# Mutating a minibinder against a Rieske domain protein

We begin with a 76-residue minibinder that rests two helices, a strand and a loop against the strands and loops of its target, a Rieske domain-containing protein from Bacteroidota.

Here is the target: MKKNKFKIIITALLLWGSTSAFSQIAFPTITINLNYPQFQRLKLDGGFVYVEGSWKGIILYRQNDNTYLAYERACSHHPNDPCGLVQVDGSSLFMICNCCRSSFNFSDGQPMGGPASRPLIQYRIDLDGSTLKISDEIIN

And here is the starting design: DPRDRFRLPDGTVLTYAELVVHILILAVRDVRRGRAGRSRALLRRALAAYERNKPSPRYRERYADDIAEARALLAQ

Modelled complex:
């Protein structure tokens, strides 16, 4: 009976720890075929699309033909506030939270104005030919 | 919002119109590095944003050559 209690405690801690090691924002891997018409914007540097998934959605941005970046739309300043939703500015040159006016650059998601002090969450992208996958692994 | 301010890593604070010029200059640099076909869209958007909301005359004069180069690259 003592050995079974000790095993249960160790197993529960390991399982709990393993669950905590995964992303806090869990979503199924998103698969995108870049050849589809709705993704034509991503054929040009500086192109972007909004992708459903994650916490509040994803901004998928093409930096260049070898680099795509996936940013969480939850504002890093007040991610739990309903208005804390980041969008691409009307100029398409940077990302902004219209509620707090925190602005973020596309290159690394770092804040460059407003109250935010942390970057937008960035998700891992794997690109194989025209197939782009966004996973819930946070890389920044 | 015209009251927005943007801080660069070196601590420089820019208005929106000044930030657009900064982005335009970086885009010109990328095109010159031989990525012209893939970088034209960014350069076009930066120039369009500049035309919609120009910075002060002194700021425009300071970067007049870069702005002229941006126009020339897009005309090709």
């Amino acid at each position: 009976m003592k050995k079974n209690k000790f095993k249960i405690i160790i197993t529960a801690l390991l399982l709990w720890g393993s669950t905590s090691a995964f992303s806090q924002i869990a979503f199924p891997t998103i698969t995108i075929n870049l050849n589809y018409p709705q993704f034509q914007r991503l054929k040009l540097d500086g192109g972007f699309v909004y992708v459903e998934g994650s916490w509040k959605g994803i901004i998928l941005y093409r930096q260049n033909d070898n680099t795509y970046l996936a940013y969480e739309r939850a504002c890093s300043h007040h991610p739990n506030d309903p208005c804390g939703l980041v969008q691409v500015d009307g100029s398409s040159l940077f990302m902004i939270c219209n509620c707090c006016r925190s602005s973020f650059n596309f290159s690394d998601g770092q804040p460059m104005g407003g109250p935010a002090s942390r970057p937008l969450i960035q998700y891992r992208i794997d690109l194989d030919g025209s197939t782009l996958k966004i996973s819930d692994e946070i890389i920044n | 919002d015209p009251r927005d301010r943007f801080r660069l890593p070196d601590g420089t604070v820019l208005t929106y119109a000044e930030l657009v010029v900064h982005i335009l200059i970086l885009a010109v640099r990328d095109v010159r590095r031989g990525r012209a076909g893939r970088s034209r869209a960014l350069l076009r958007r930066a120039l369009a944003a500049y035309e919609r909301n120009k910075p002060s005359p002194r700021y425009r004069e300071r970067y007049a050559d870069d702005i002229a180069e941006a126009r020339a690259l897009l005309a090709q």

The binder's F6, Y16 and L19 gather around target F94, while its V20 and I23 lie against target L93. On one flank, binder D4 forms a salt bridge with target R101, and the backbone of binder R7 pairs with that of target M112. From the binder's second helix, R45 reaches target G46 and S92, and R38 rests on target D65, near the like charge of target R62.

Plausible as they may look, all the structures and binding effects here are computed predictions, not measurements. Each mutation is made in the best design so far, which we call the working design, and is judged against it.

## V31I

We start in the first helix with V31I, which leaves predicted binding essentially unchanged. Neither valine nor the slightly larger isoleucine keeps in touch with the target. A hydrogen bond appears elsewhere, between binder Y16 and target S91, but brings no clear benefit, so we stay with the starting design.

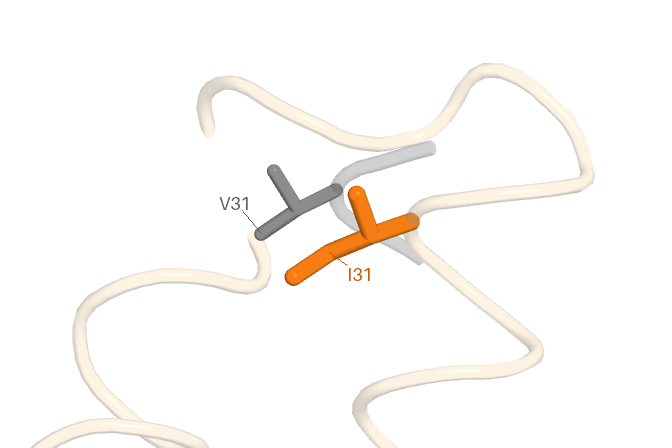
V31I, with the old side chain in gray and the new in orange; target residues, blue in these close-ups, are too distant to appear here. These views use one predicted model apiece and draw its polar contacts as dashes; some don't hold up in repeat predictions, and the text doesn't count them.

## R45Y

In the second helix, R45Y is predicted to strengthen binding greatly. The arginine lies against target G46 and S92 and hydrogen-bonds to their backbones. Tyrosine gives up those bonds in this design, but keeps the packing and extends it to target L93. Its ring probably covers this partly nonpolar patch better than a flexible, charged chain does. Y45 joins the working design.

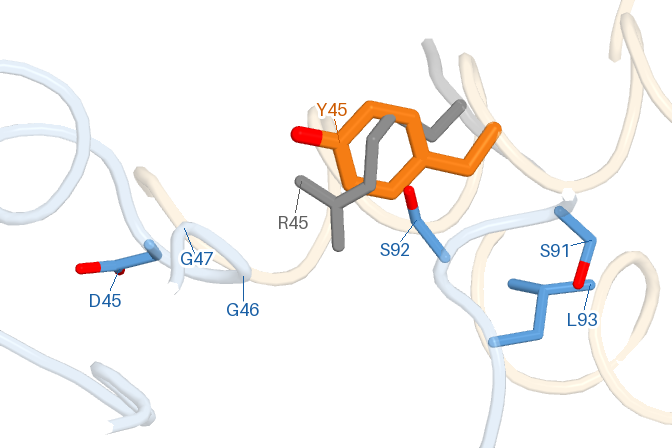
R45Y among target D45, G46, G47, S91, S92 and L93.

## L19R

With L19R, in the first helix, the modelled interface deteriorates sharply. Leucine nestles against target F94 and M112, whereas with arginine the binder cannot be placed reliably. A likely reason is the cost of burying a charge between hydrophobic side chains. We keep the leucine.

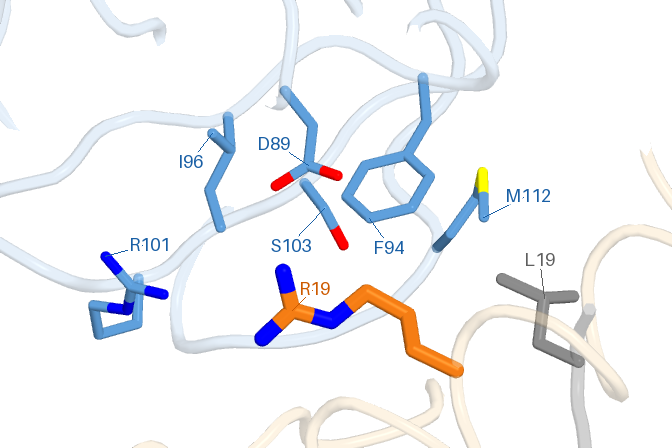
L19R with target D89, F94, I96, R101, S103 and M112.

## D4F

Turning to the binder's opening loop, D4F is predicted to weaken binding severely. Phenylalanine cannot replace the aspartate's salt bridge to target R101, and the design has no dependable bound position. That suggests the charge pair helps locate this edge of the binder, and D4 stays.

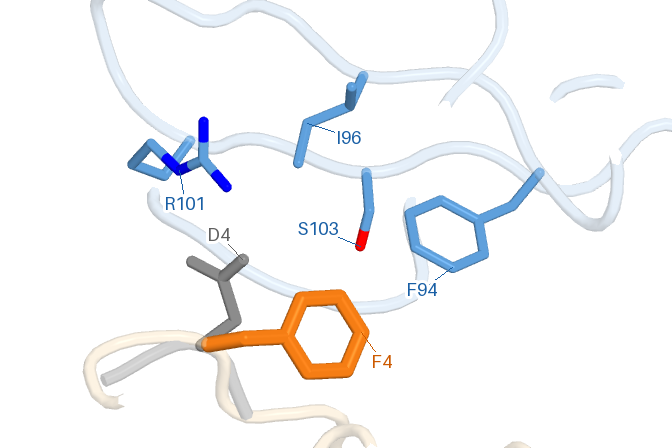
D4F laid onto the earlier design's pose, near target F94, I96, R101 and S103.

## I23L

Next is I23L in the first helix, and the modelled interface deteriorates badly. Isoleucine leans on target L93; with leucine, the binder's placement becomes uncertain. These side chains have the same size and differ in where they branch, so shape may matter here as well as hydrophobicity. We retain isoleucine.

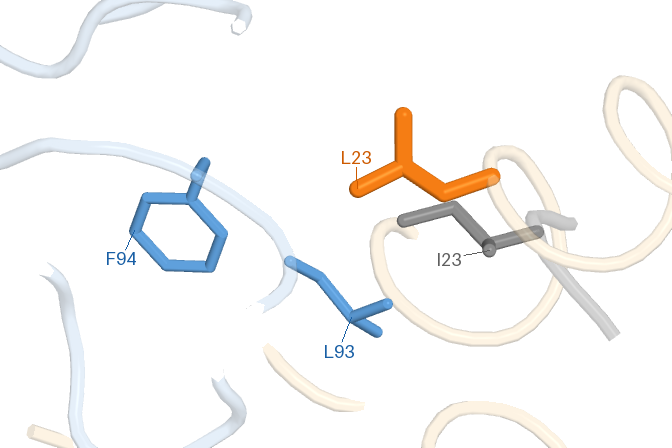
I23L beside target L93 and F94.

## L19I

The reverse exchange one helical turn away, L19I, is predicted to weaken binding greatly. Leucine's fit against target F94 and M112 gives way to a complex too uncertain to read. Charge cannot be the reason this time. Taken with L19R, the result suggests that the site needs both leucine's nonpolar character and its shape, so L19 remains.

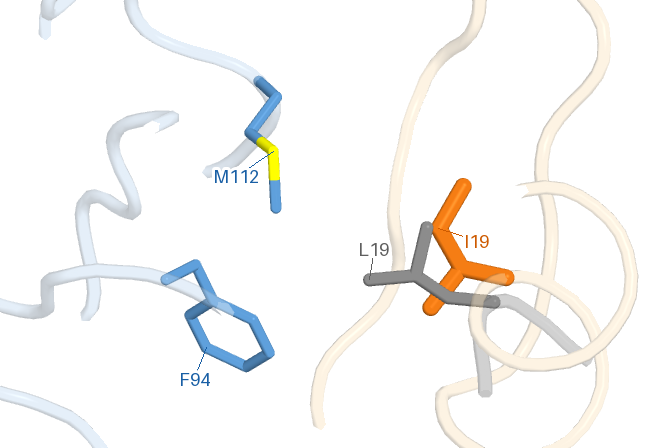
L19I next to target F94 and M112.

## A46L

When A46L enlarges a side chain in the second helix, the modelled interface deteriorates steeply. Alanine only grazes target L93, and the leucine design finds no convincing way to sit on the target. There may be too little room for the added bulk. We keep alanine.

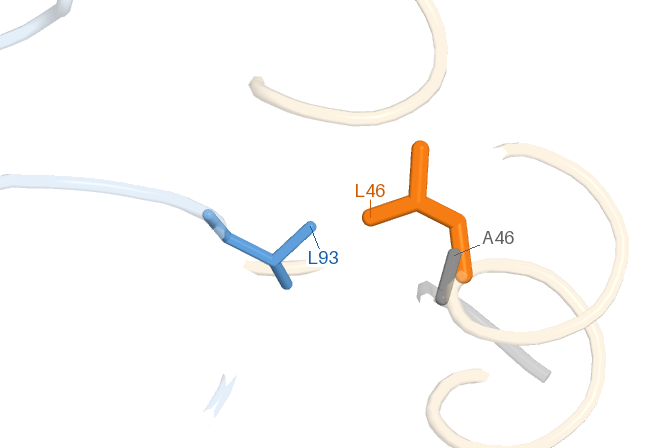
A46L alongside target L93.

## R7M

On the binder's strand, R7M is predicted to weaken binding by a wide margin. The backbone hydrogen bond to target M112 disappears, the binder shifts, and methionine lies against target L44 and G46. Binder F6 and L19 also lose target M112, and binder R38 loses target Q63. Methionine could form the same backbone bond, so the damage probably comes through the repositioning. R7 stays.

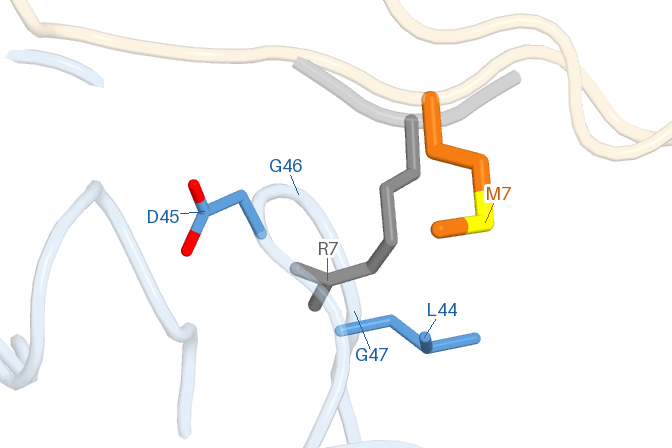
R7M with the old binder laid onto the new pose, near target L44, D45, G46 and G47.

## G37N

In the loop leading into the second helix, G37N makes the modelled interface deteriorate. Glycine brushes target D45, while asparagine has no lasting contact, and neighboring binder R38 comes away from target Q63. Glycine allows backbone angles that other residues adopt less easily, which may help position that neighbor. We leave it in place.

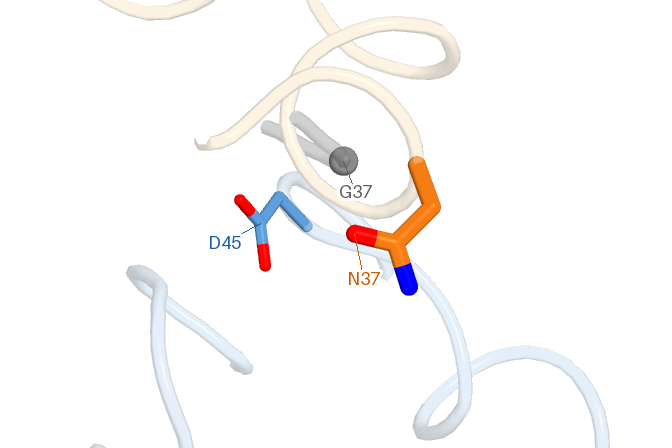
G37N near target D45.

## F6W

Back on the strand, F6W is predicted to weaken binding drastically. Phenylalanine fits against target F94, S103 and M112, but with tryptophan no trustworthy arrangement emerges. The double ring may be the wrong shape for that space. The working design keeps F6.

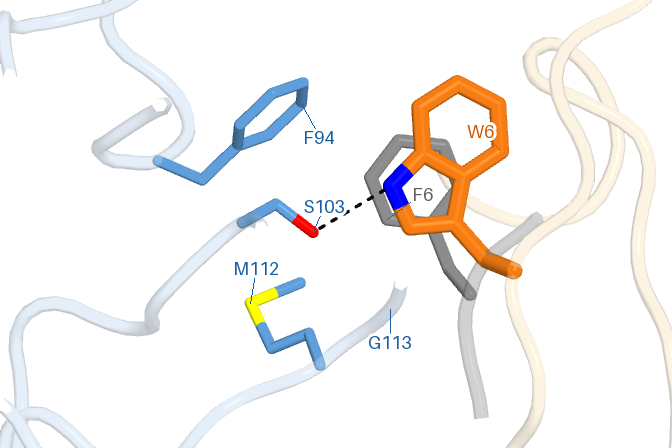
F6W with target F94, S103, M112 and G113.

## I23V

Shortening a first-helix side chain with I23V, we see the modelled interface deteriorate severely. Valine keeps isoleucine's branching but has one carbon fewer to offer target L93, and the binder's position is left in doubt. Together with I23L, this suggests that both reach and branching count. Isoleucine remains.

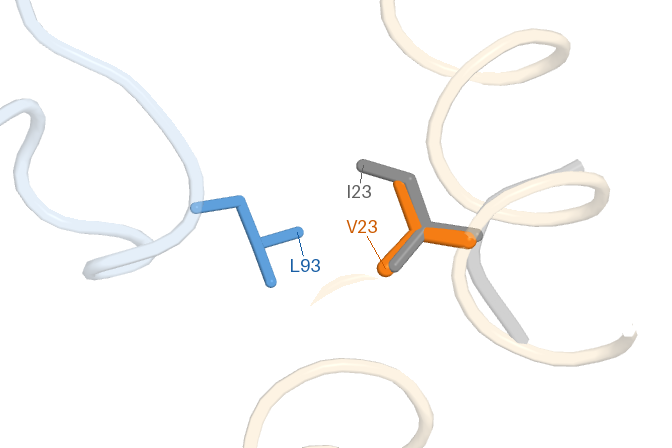
I23V superimposed on the earlier design's pose, beside target L93.

## F6Y

F6Y adds a hydroxyl to the ring and is predicted to weaken binding greatly. We can no longer say where the binder sits, or whether the ring still meets target F94, S103 and M112. The hydroxyl might crowd the site or be buried without a partner. Again we keep phenylalanine.

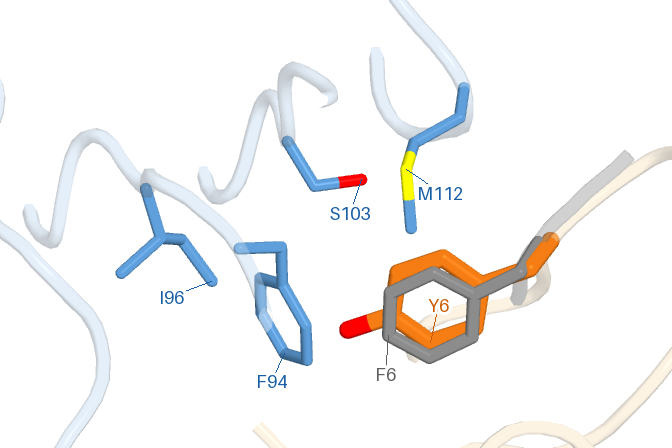
F6Y laid onto the earlier design's pose, with target F94, I96, S103 and M112.

## R38P

With R38P, at the start of the second helix, the modelled interface deteriorates sharply. In the working design, arginine rests on target D45 and Q63, hydrogen-bonds to target Y61, and bonds through its own backbone to target D45. The proline design has no well-defined placement. Proline restricts the backbone and lacks an amide hydrogen, and either could upset this arrangement. We set it aside.

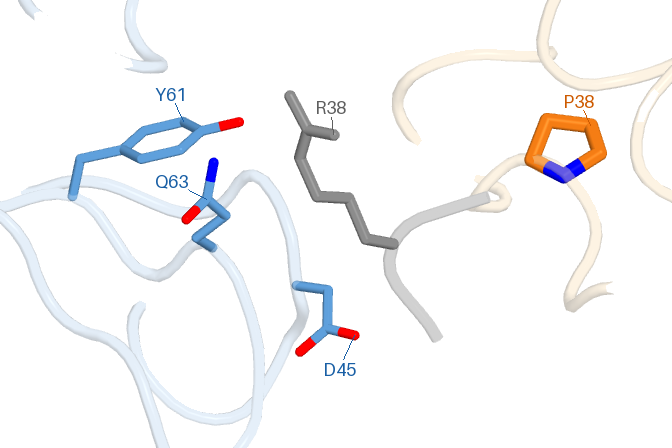
R38P superimposed on the earlier design's pose, near target D45, Y61 and Q63.

## A36H

In the loop between the helices, A36H is predicted to strengthen binding. Neither alanine nor histidine holds a contact with the target, so direct contacts do not explain the gain. We carry H36 forward along with Y45.

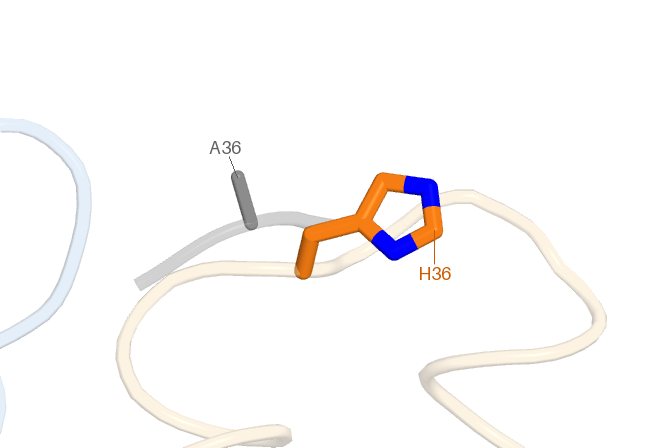
A36H, with no target residue near enough to be drawn.

## R38V

Now R38V puts a short, branched side chain at the head of the second helix, and the modelled interface improves. With H36 present, the arginine lies against target Y61, Q63 and N64. Valine still covers Y61 and Q63, and its backbone gains hydrogen bonds to the Q63 backbone and to N64. A compact side chain may let the main chain settle against this target strand. V38 enters the working design.

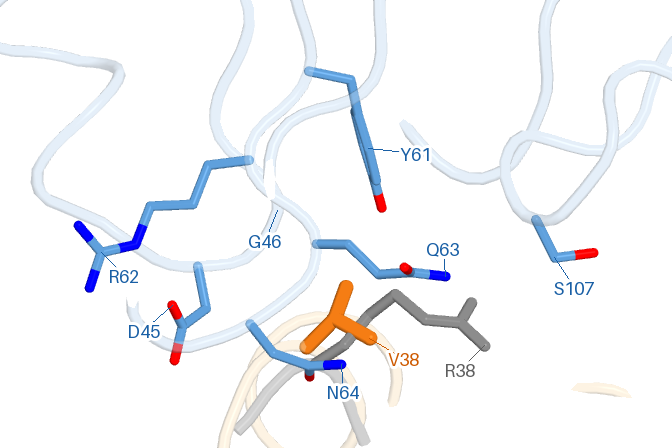
R38V with nearby target residues, including D45, Y61, R62, Q63 and N64.

## R52Y

Farther along the second helix, R52Y is predicted to weaken binding severely. Arginine just skims target S91, and tyrosine has no persistent partner on the target. So small a change in contact does not account for so large a loss. We retain R52.

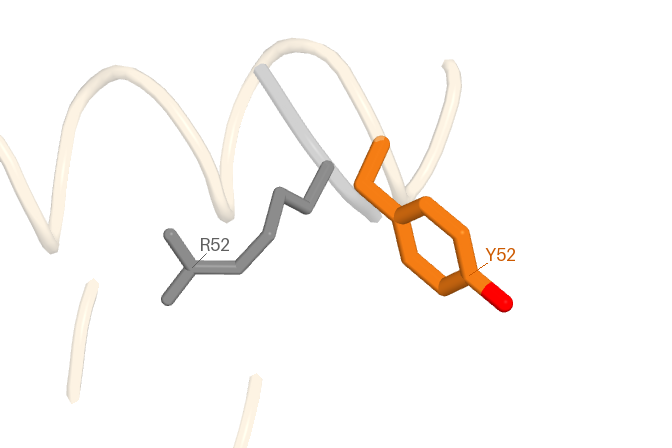
R52Y with the old binder laid onto the new pose and no target residue close enough to show.

## R5T

The modelled interface deteriorates greatly with R5T, in the opening loop. Arginine makes only glancing contact with target M112, G113 and G114, yet the threonine design cannot be positioned with any certainty. Those contacts explain little, though threonine might disturb the backbone between binder D4 and F6. R5 stays.

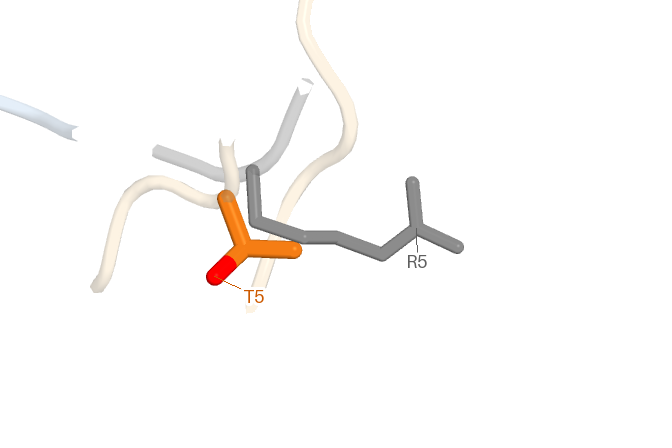
R5T laid onto the earlier design's pose, with no target residue within drawing range.

## F6V

F6V removes the ring from this strand position and is predicted to weaken binding drastically. Valine probably cannot span target F94, S103 and M112 as phenylalanine does, and the bound arrangement is unresolved. With larger, more polar and smaller replacements all faring poorly, the site appears closely matched to phenylalanine, which we keep.

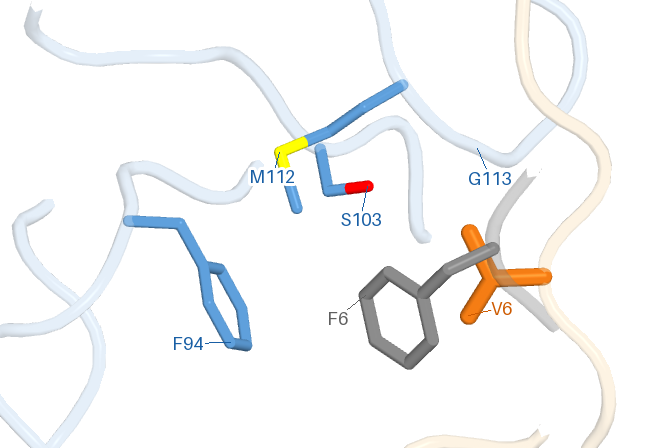
F6V superimposed on the earlier design's pose, with target F94, S103, M112 and G113.

## V38T

V38T exchanges a methyl for a hydroxyl, and the modelled interface deteriorates steeply. Threonine still touches target Q63, hydrogen-bonds to that residue's backbone, and bonds through its own backbone to target D45. But valine's packing against target Y61, its backbone pairing with Q63 and its bond to N64 are gone. Binder Y45 also loses a hydrogen bond that it makes in the working design to the backbone of target G46. The hydroxyl may favor a competing, less useful set of bonds. We stay with valine.

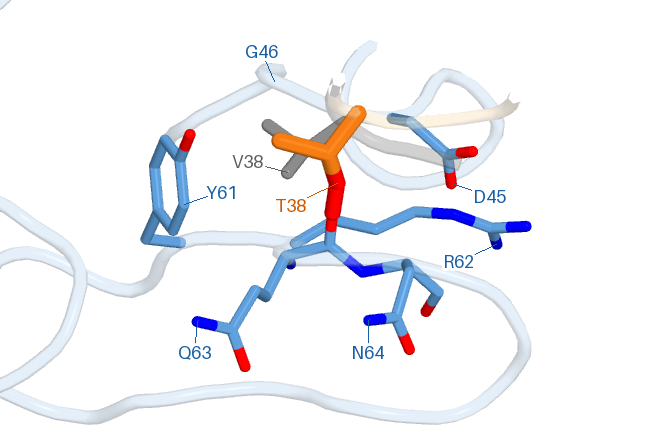
V38T among target D45, G46, Y61, R62, Q63 and N64.

## The design with A36H, R38V and R45Y

The best design overall is this one: DPRDRFRLPDGTVLTYAELVVHILILAVRDVRRGRHGVSRALLRYALAAYERNKPSPRYRERYADDIAEARALLAQ

It carries A36H, R38V and R45Y, which together are predicted to strengthen binding greatly over the start, and its interface is modelled with confidence.

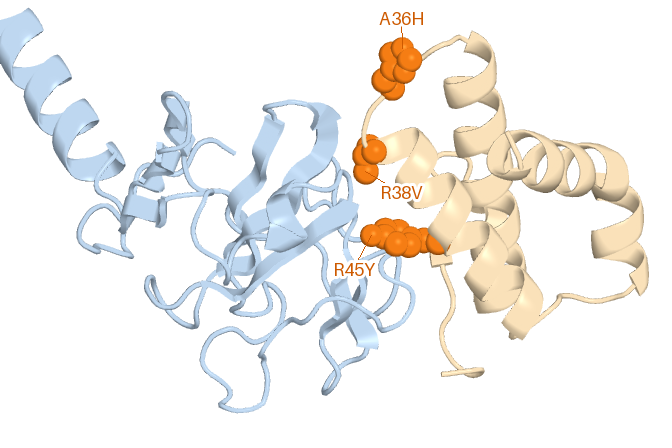
The whole final complex, with the target in pale blue, the binder in pale orange and the side chains changed by A36H, R38V and R45Y as orange spheres.

So what does this target want from a binder? The predictions favor a closely fitted hydrophobic surface over target L93, F94 and M112. On the binder, that means phenylalanine at 6, leucine at 19 and isoleucine at 23, supported by Y16, which is untested here. Beside that core, they favor an acidic residue at binder position 4, facing target R101, and keeping binder R7, whose backbone pairs with target M112.

On the binder's second helix, they favor tyrosine at 45, lying across target G46, S92 and L93, and a compact, nonpolar valine at 38, with its backbone free to bond to target Q63 and N64. In the preceding loop they prefer glycine at 37 and, for reasons the contacts leave open, histidine at 36.

They argue against reshaping the binder's hydrophobic contacts, even conservatively, and against a positive charge at 19, added bulk at 46, and proline or threonine at 38. They also warn against assuming that a lightly engaged residue is free to change: binder R5 and R52 hardly meet the target, yet the replacement tried at each is predicted to weaken binding severely.